The target is RimP, a ribosome maturation factor from Halobacteriovorax. Its site combines a helix, the edge of a β-strand and neighbouring loops, and the binder is a 70-residue miniprotein.

Target sequence: MVLKAESTGVEKKFYELCSRLCEELGLEIYDLDYLKGSHTLRVFIMNPETKTAVLEECSKLDRALTPYIEEEEWMPSELTLEVSSPGMFRHLSKIEHFEMSLEEDIQFTIRARLTQDLFPGIPKSLQGERKILGKLLKVTEETITVLSHDYELTLKYEDIKKANLEPELNLE

Starting binder: QLTFEPNRSYTVTWKDLLAFLKTLPPNPTITMRRRQSKDGSDTIIDVRVTPDGDDSDPIYFTVLDEDLQQ

This is the structural model for those sequences.
């Protein structure tokens, strides 16, 4: 289940609040998780111009949230707030995450082995593999297409367990 | 100038932390967390920094909220 389910309940309220505040600050939410077991709200933010976030930008959202944490009745009684940049190896769990990663190298884990029956002409280097590295060529509402070992591999999101960006090594 | 070793924790000022971050390549992974001290008298800011964007070698910083001028 590489694609994350739509937020509900308290997590949805956090998403709506953080999304509004980020917009006012010139930032975007990359992802948001409410971890009920540890009372933790984890917000990944991004400056749309730089595709990352610096400490000062994380601090802006943290400060903007403080009065709402104190005042809103729906807030959990305990809350730990974490504000983070997405990371160089950022996870990909929304179609938008894949879309912004077009032409970049990604790594993903699939649920079932790659076989000739499912992927005719697949190179031996990819047969039986479950962890795939390749360049993201195409993103649709149902599939991604990745170039790996000179083979164009098209997979449905439901066949992918997890994915992340894999920045290119600086070697020629 | 300022040097910090991976997998270590340091108590620093905001000024020194910001200065250190400016010495890094442009894409570190930064995570900021606010918490209260054990007795509740201070607000503490924990910052985890992964230089070069690799989470495997983080540096941990603690900053007191009073240094944020809030």
């Amino acid at each position: 289940m590489v694609l994350k389910a739509e937020s509900t309940g308290v997590e949805k309220k956090f998403y709506e609040l953080c999304s509004r505040l980020c917009e006012e600050l010139g930032l975007e939410i990359y992802d948001l998780d409410y971890l009920k077991g540890s009372h933790t709200l984890r917000v990944f933010i991004m400056n749309p111009e730089t595709k990352t976030a610096v400490l000062e930008e994380c601090s802006k959202l943290d400060r903007a949230l403080t009065p709402y944490i104190e005042e809103e009745e729906w807030m959990p009684s305990e809350l730990t707030l974490e504000v983070s940049s997405p990371g160089m190896f950022r996870h990909l769990s929304k179609i938008e995450h894949f879309e912004m990663s077009l032409e970049e190298d990604i790594q993903f884990t699939i649920r079932a082995r790659l076989t000739q029956d499912l992927f005719p002409g697949i190179p031996k280097s990819l047969q039986g593999e479950r962890k795939i590295l390749g360049k993201l060529l195409k993103v649709t509402e149902e599939t991604i297409t990745v170039l790996s070992h000179d083979y164009e591999l098209t997979l449905k999101y439901e066949d992918i367990k997890k994915a992340n960006l894999e920045p290119e090594l600086n070697l020629e | 100038q300022l040097t910090f070793e991976p997998n270590r924790s340091y108590t620093v000022t905001w000024k020194d932390l910001l200065a250190f971050l400016k010495t890094l390549p442009p894409n570190p992974t930064i995570t900021m967390r606010r918490r209260q001290s054990k007795d509740g008298s201070d607000t503490i800011i924990d910052v985890r920094v992964t230089p070069d964007g690799d989470d495997s070698d983080p540096i941990y910083f603690t900053v007191l909220d009073e240094d944020l001028q809030q």

At the outset, the binder's second strand pairs with the target's backbone along L81 to S85. Binder residues W14, L17, L18 and L21 in the first helix, I30 and M32 in the second strand, and V47 in the third gather around the target's L55. All structures and binding effects described here come from a prediction model, with none measured at the bench.

What happens with I30→E/L68→Y, in the binder's second strand and tail?

Result: Predicted binding is essentially unchanged, so the starting design remains the running best. Glutamate keeps the strand pairing but trades isoleucine's nonpolar contact with target L55 for a hydrogen bond to its backbone. Tyrosine adds hydrogen bonds to target S59, D62 and R63. Gains and losses may cancel.

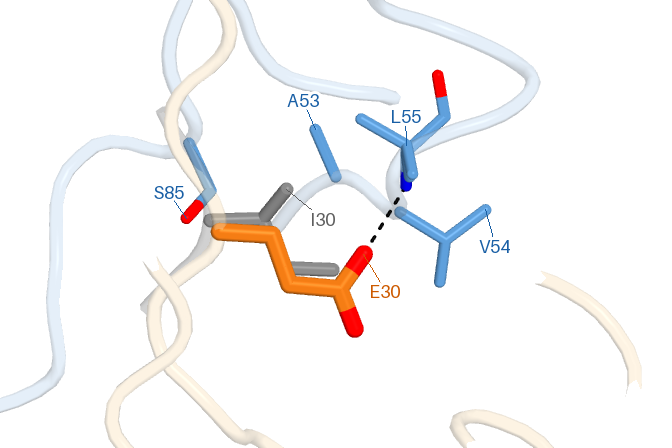
I30→E near target A53, V54, L55 and S85, with the old side chain gray, the new one orange and target residues blue. Here and below, any dashes link polar atoms that lie close in one sampled model; the text follows the consensus of the predictions, so the two can differ.

How does I30→H/V47→D fare, on two of the binder's strands?

Result: This candidate falls far behind in the prediction. Both original side chains touch target L55, but the model cannot place the new binder reliably, so its contacts are unknown. Burying aspartate's charge in a nonpolar cluster is a plausible cost, though histidine may contribute.

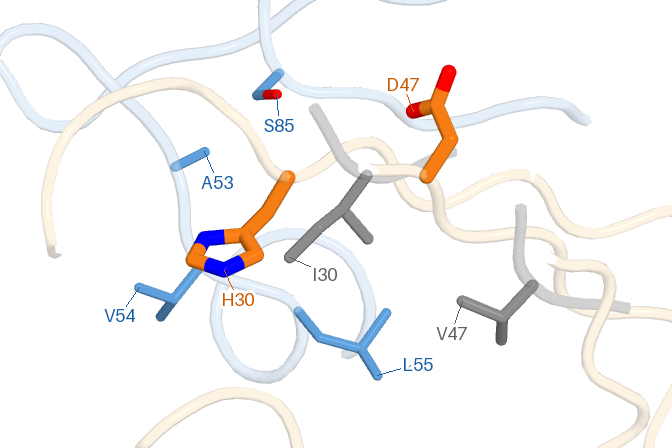
I30→H/V47→D beside target A53, V54, L55 and S85.

What about M32→L/D54→S, in the second strand and a binder loop?

Result: The pair comes out ahead in the prediction and becomes the running best. Leucine retains methionine's contacts with target L55, C58, S59 and D62, using a less flexible side chain. Serine settles against target F89, which aspartate only grazes, and binder G53 gains a backbone hydrogen bond to target M88. Removing the charge may let the loop approach these nonpolar residues.

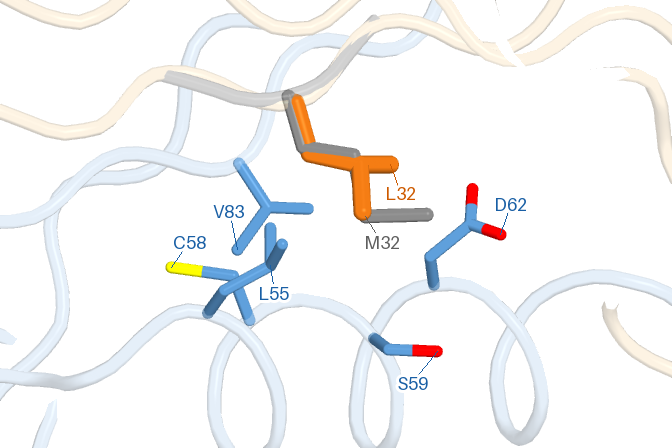
M32→L among target L55, C58, S59, D62 and V83.

Where does L18→G/R33→Y, in the binder's helix and second strand, leave things?

Result: Predicted binding is reduced. Glycine gives up leucine's contacts with target L55 and E56, and may also loosen the helix. Arginine lies against target T80 and E82, whereas tyrosine reaches only E82 and offers that acid no opposite charge. Either swap could be responsible.

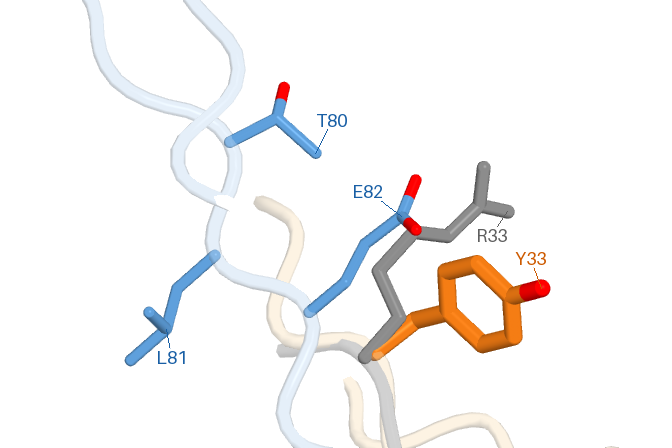
R33→Y opposite target T80, L81 and E82.

What do two aromatic rings, L21→F/L32→F, do facing the target's helix?

Result: The candidate is about level with the running best in silico and is not kept. Binder F21 meets target L55 as leucine does, while F32 loses L55 but retains target C58, S59 and D62. There appears to be room for rings, although some contacts with target S84 and F89 slip away.

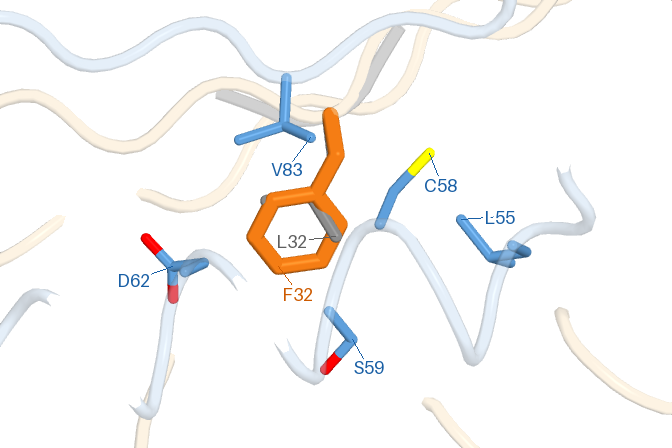
L32→F with target L55, C58, S59, D62 and V83.

How does the model respond to N27→I/T31→H, in a binder loop and the strand that follows?

Result: It judges this candidate less likely to bind. Isoleucine touches target M88 but cannot supply asparagine's hydrogen bond to target T52. Histidine bonds to target E82 in place of threonine's partner S84, and binder I30 loses contact with target V54. The bulkier residue may unsettle the strand.

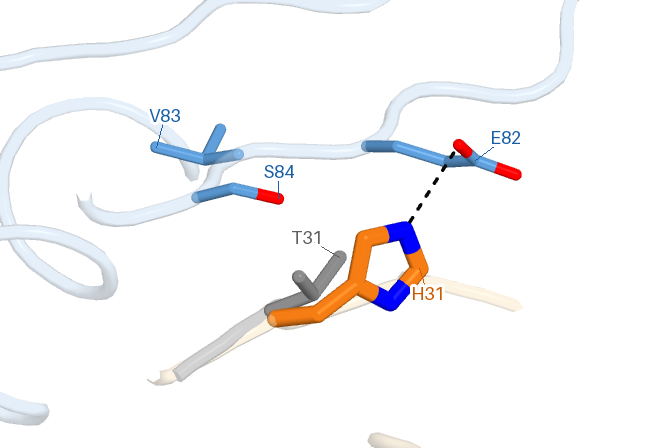
T31→H across from target E82, V83 and S84.

What follows from N27→D/L68→V, in that same loop and the tail?

Result: These swaps are predicted to boost binding, and both join the running best. Aspartate preserves the hydrogen bond to target T52, touches M88 and forms a salt bridge with R90, suggesting that a negative charge suits this spot. Valine rests against target R63, replacing leucine's backbone hydrogen bond, while binder D65 gains a hydrogen bond and a salt bridge to that arginine. The credit cannot be divided between the swaps.

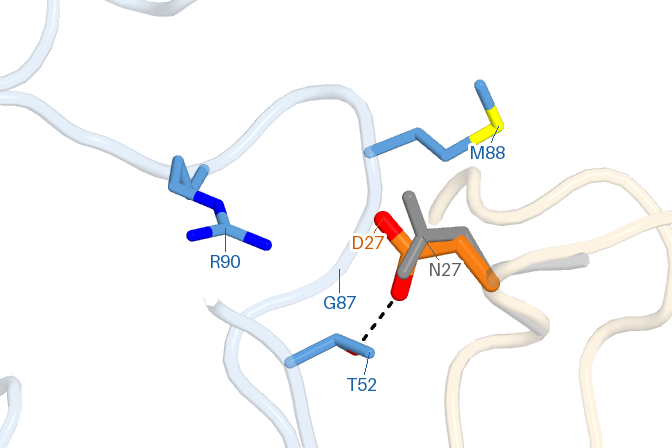
N27→D near target T52, G87, M88 and R90.

Does side-chain length matter in D27→E/V47→M?

Result: Predicted binding is sharply reduced. Glutamate carries the same charge as aspartate, yet loses both the hydrogen bond to target T52 and the salt bridge to R90, so reach seems important. Methionine still meets target L55 from the third strand, but could crowd its neighbours.

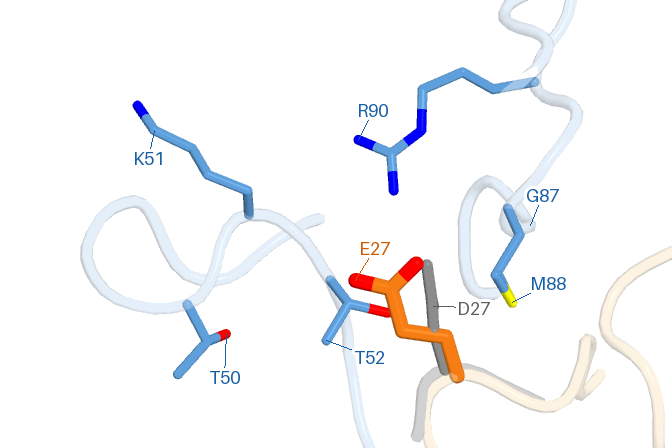
D27→E amid target T50, K51, T52, G87, M88 and R90.

What comes of L21→I/D52→P, in the binder's helix and a loop?

Result: The prediction hardly moves, and the running best stands. Isoleucine maintains the contact with target L55. Proline leans on target M88, where aspartate only brushes M88 and F89. Losses elsewhere, including binder D27's salt bridge, may offset that closer fit.

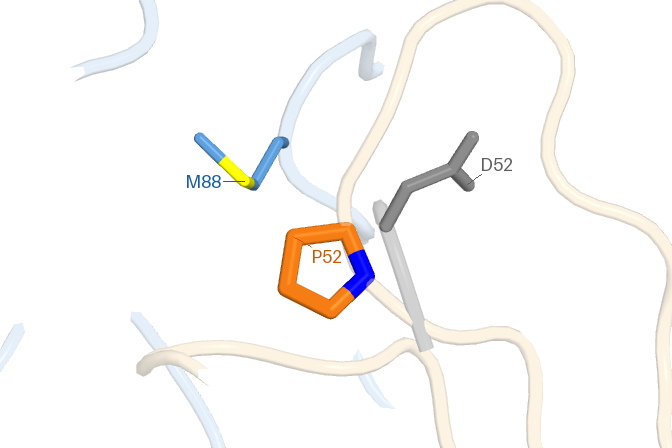
D52→P next to target M88.

How do the hydroxyl-bearing side chains of L32→S/S54→T perform?

Result: The candidate underperforms badly in silico. Binder S32 keeps the backbone hydrogen bond to target V83 but loses leucine's contacts with target C58, S59 and D62, probably leaving a gap. In the loop, threonine still touches target F89, although binder G53's bond to target M88 disappears.

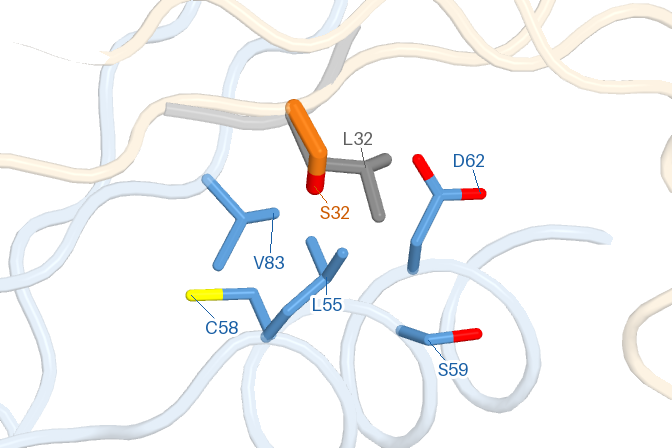
L32→S facing target L55, C58, S59, D62 and V83.

What if the binder's helix and loop each take an acid, with L18→E/S54→D?

Result: By the model, this candidate is less likely to bind. Glutamate replaces leucine's contacts with target L55 and E56 with a negative charge close to E56, which presumably repels it. Restoring aspartate weakens the contact with target F89 and removes the loop's bond to target M88, undoing the earlier gains there.

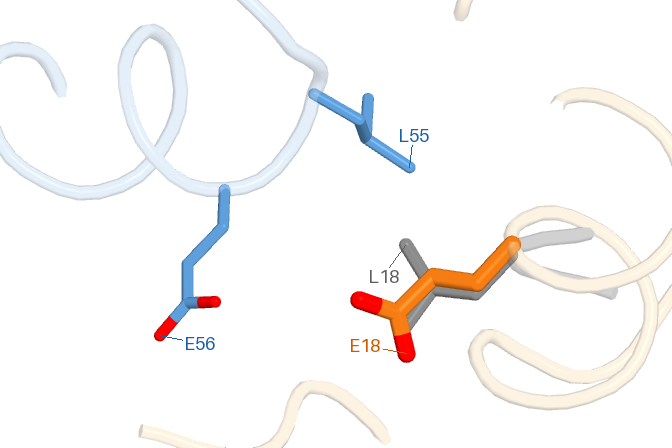
L18→E beside target L55 and E56.

What happens when a helix residue grows and a strand residue shrinks, as in L17→F/L32→A?

Result: The combination is predicted to diminish binding greatly. Phenylalanine keeps leucine's contact with target L55, but binder L18 loses its hold on target L55 and E56. Alanine, like serine, fails to reach target C58, S59 and D62. This suggests that binder position 32 needs bulk, though neither small residue is tested alone.

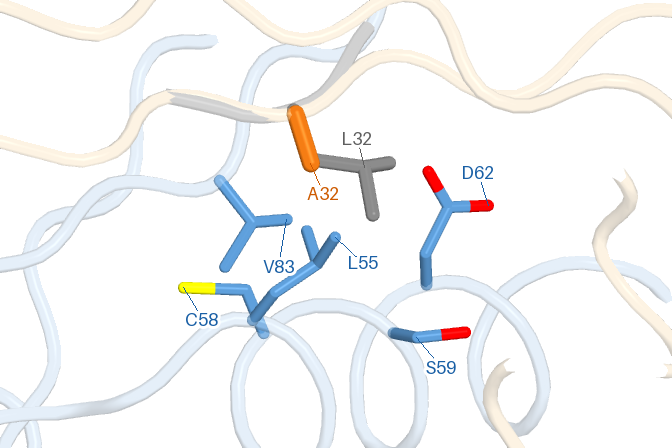
L32→A with target L55, C58, S59, D62 and V83.

How do adjacent loop swaps, G53→T/S54→R, compare with the running best?

Result: They roughly tie with it in the prediction and are not carried forward. Arginine keeps serine's contact with target F89 and adds a salt bridge to target E166. Threonine touches target L169, but glycine's backbone bond to target M88 is gone, perhaps an even trade.

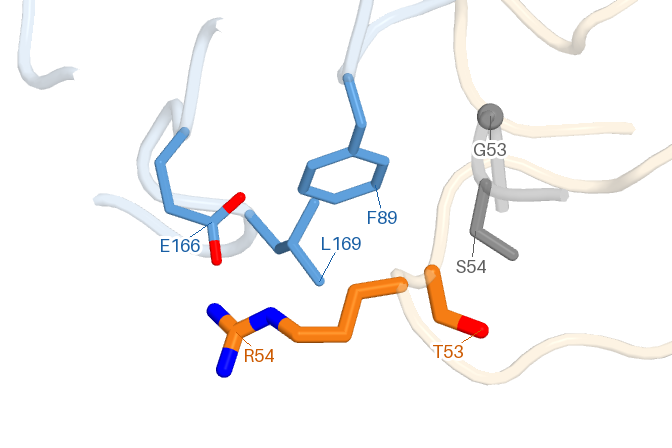
G53→T/S54→R near target F89, E166 and L169, with the old binder laid onto the new pose.

What is the effect of L18→H/T31→Y, in the helix and second strand?

Result: This candidate comes out far behind in the prediction. Histidine loses leucine's contact with target L55 and only skims E56. Tyrosine stays against target S84 without threonine's hydrogen bond, and binder D65 lets go of target R63. Either ring may fit poorly.

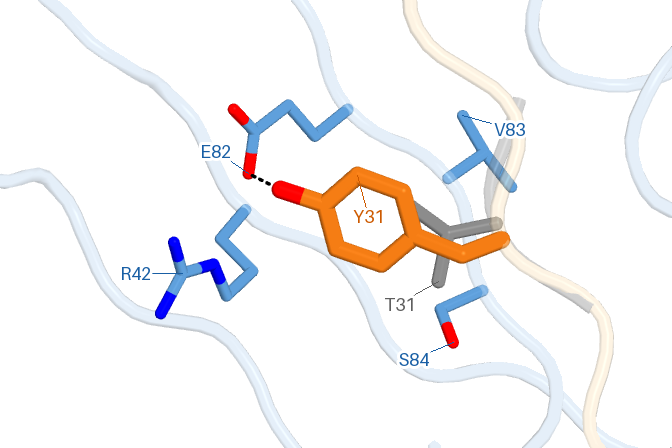
T31→Y near target R42, E82, V83 and S84.

How do the conservative swaps L32→M/D65→E play out, in the strand and tail?

Result: The pair underperforms in silico. Methionine covers leucine's contacts and also reaches target L55. Glutamate loses aspartate's bonds to target R63, and binder V68 and Q70 leave that arginine too. The contacts point toward the tail as the cause, though methionine may share the cost.

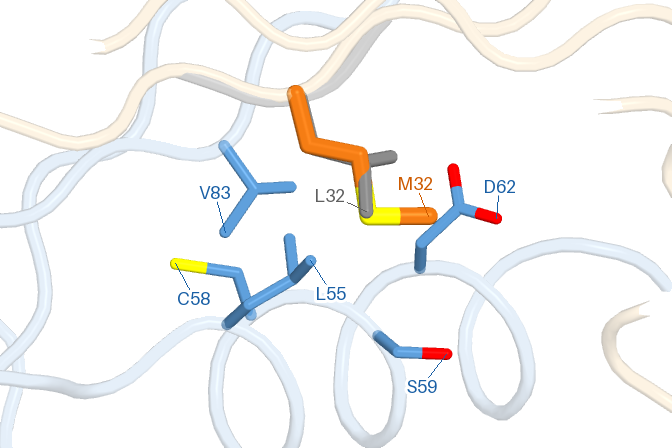
L32→M among target L55, C58, S59, D62 and V83.

The best design overall carries N27→D/M32→L/D54→S/L68→V. Its predicted binding is greatly improved over the start, and its interface is modelled with confidence.

Final binder: QLTFEPNRSYTVTWKDLLAFLKTLPPDPTITLRRRQSKDGSDTIIDVRVTPDGSDSDPIYFTVLDEDVQQ

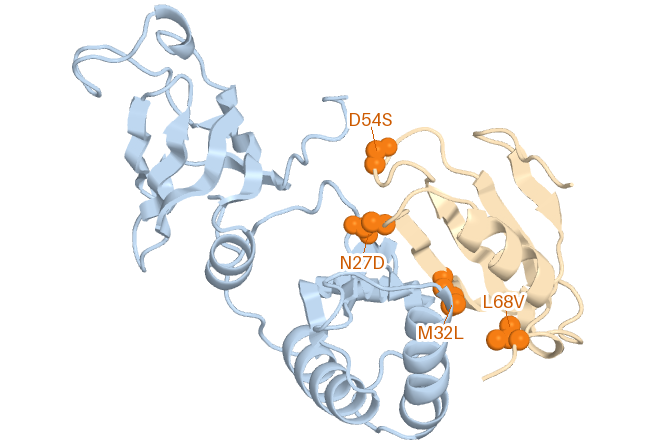
The final complex, with the target pale blue, the binder pale orange and side chains that differ from the start as orange spheres.

What does RimP want from a binder? The predictions favor a strand paired with the target's strand edge through binder positions 30 and 32, alongside a nonpolar cluster around target L55, built from W14, L17, L18, L21, I30 and V47. Binder position 32 does best with a substantial hydrophobic side chain such as leucine, with phenylalanine tolerated, and position 21 accepts several nonpolar shapes.

Around this core, the model favors short polar side chains on the binder: aspartate at 27 for target T52 and R90, threonine at 31 for target S84, serine at 54 beside target F89, and aspartate at 65, with valine at 68, for target R63. Since the swaps come in pairs, individual preferences remain inferences. Within that limit, the predictions argue against shrinking binder position 32, putting glycine or polar residues at 18, placing rings at 31, introducing aspartate at 47 or 54, and lengthening the acids at 27 and 65.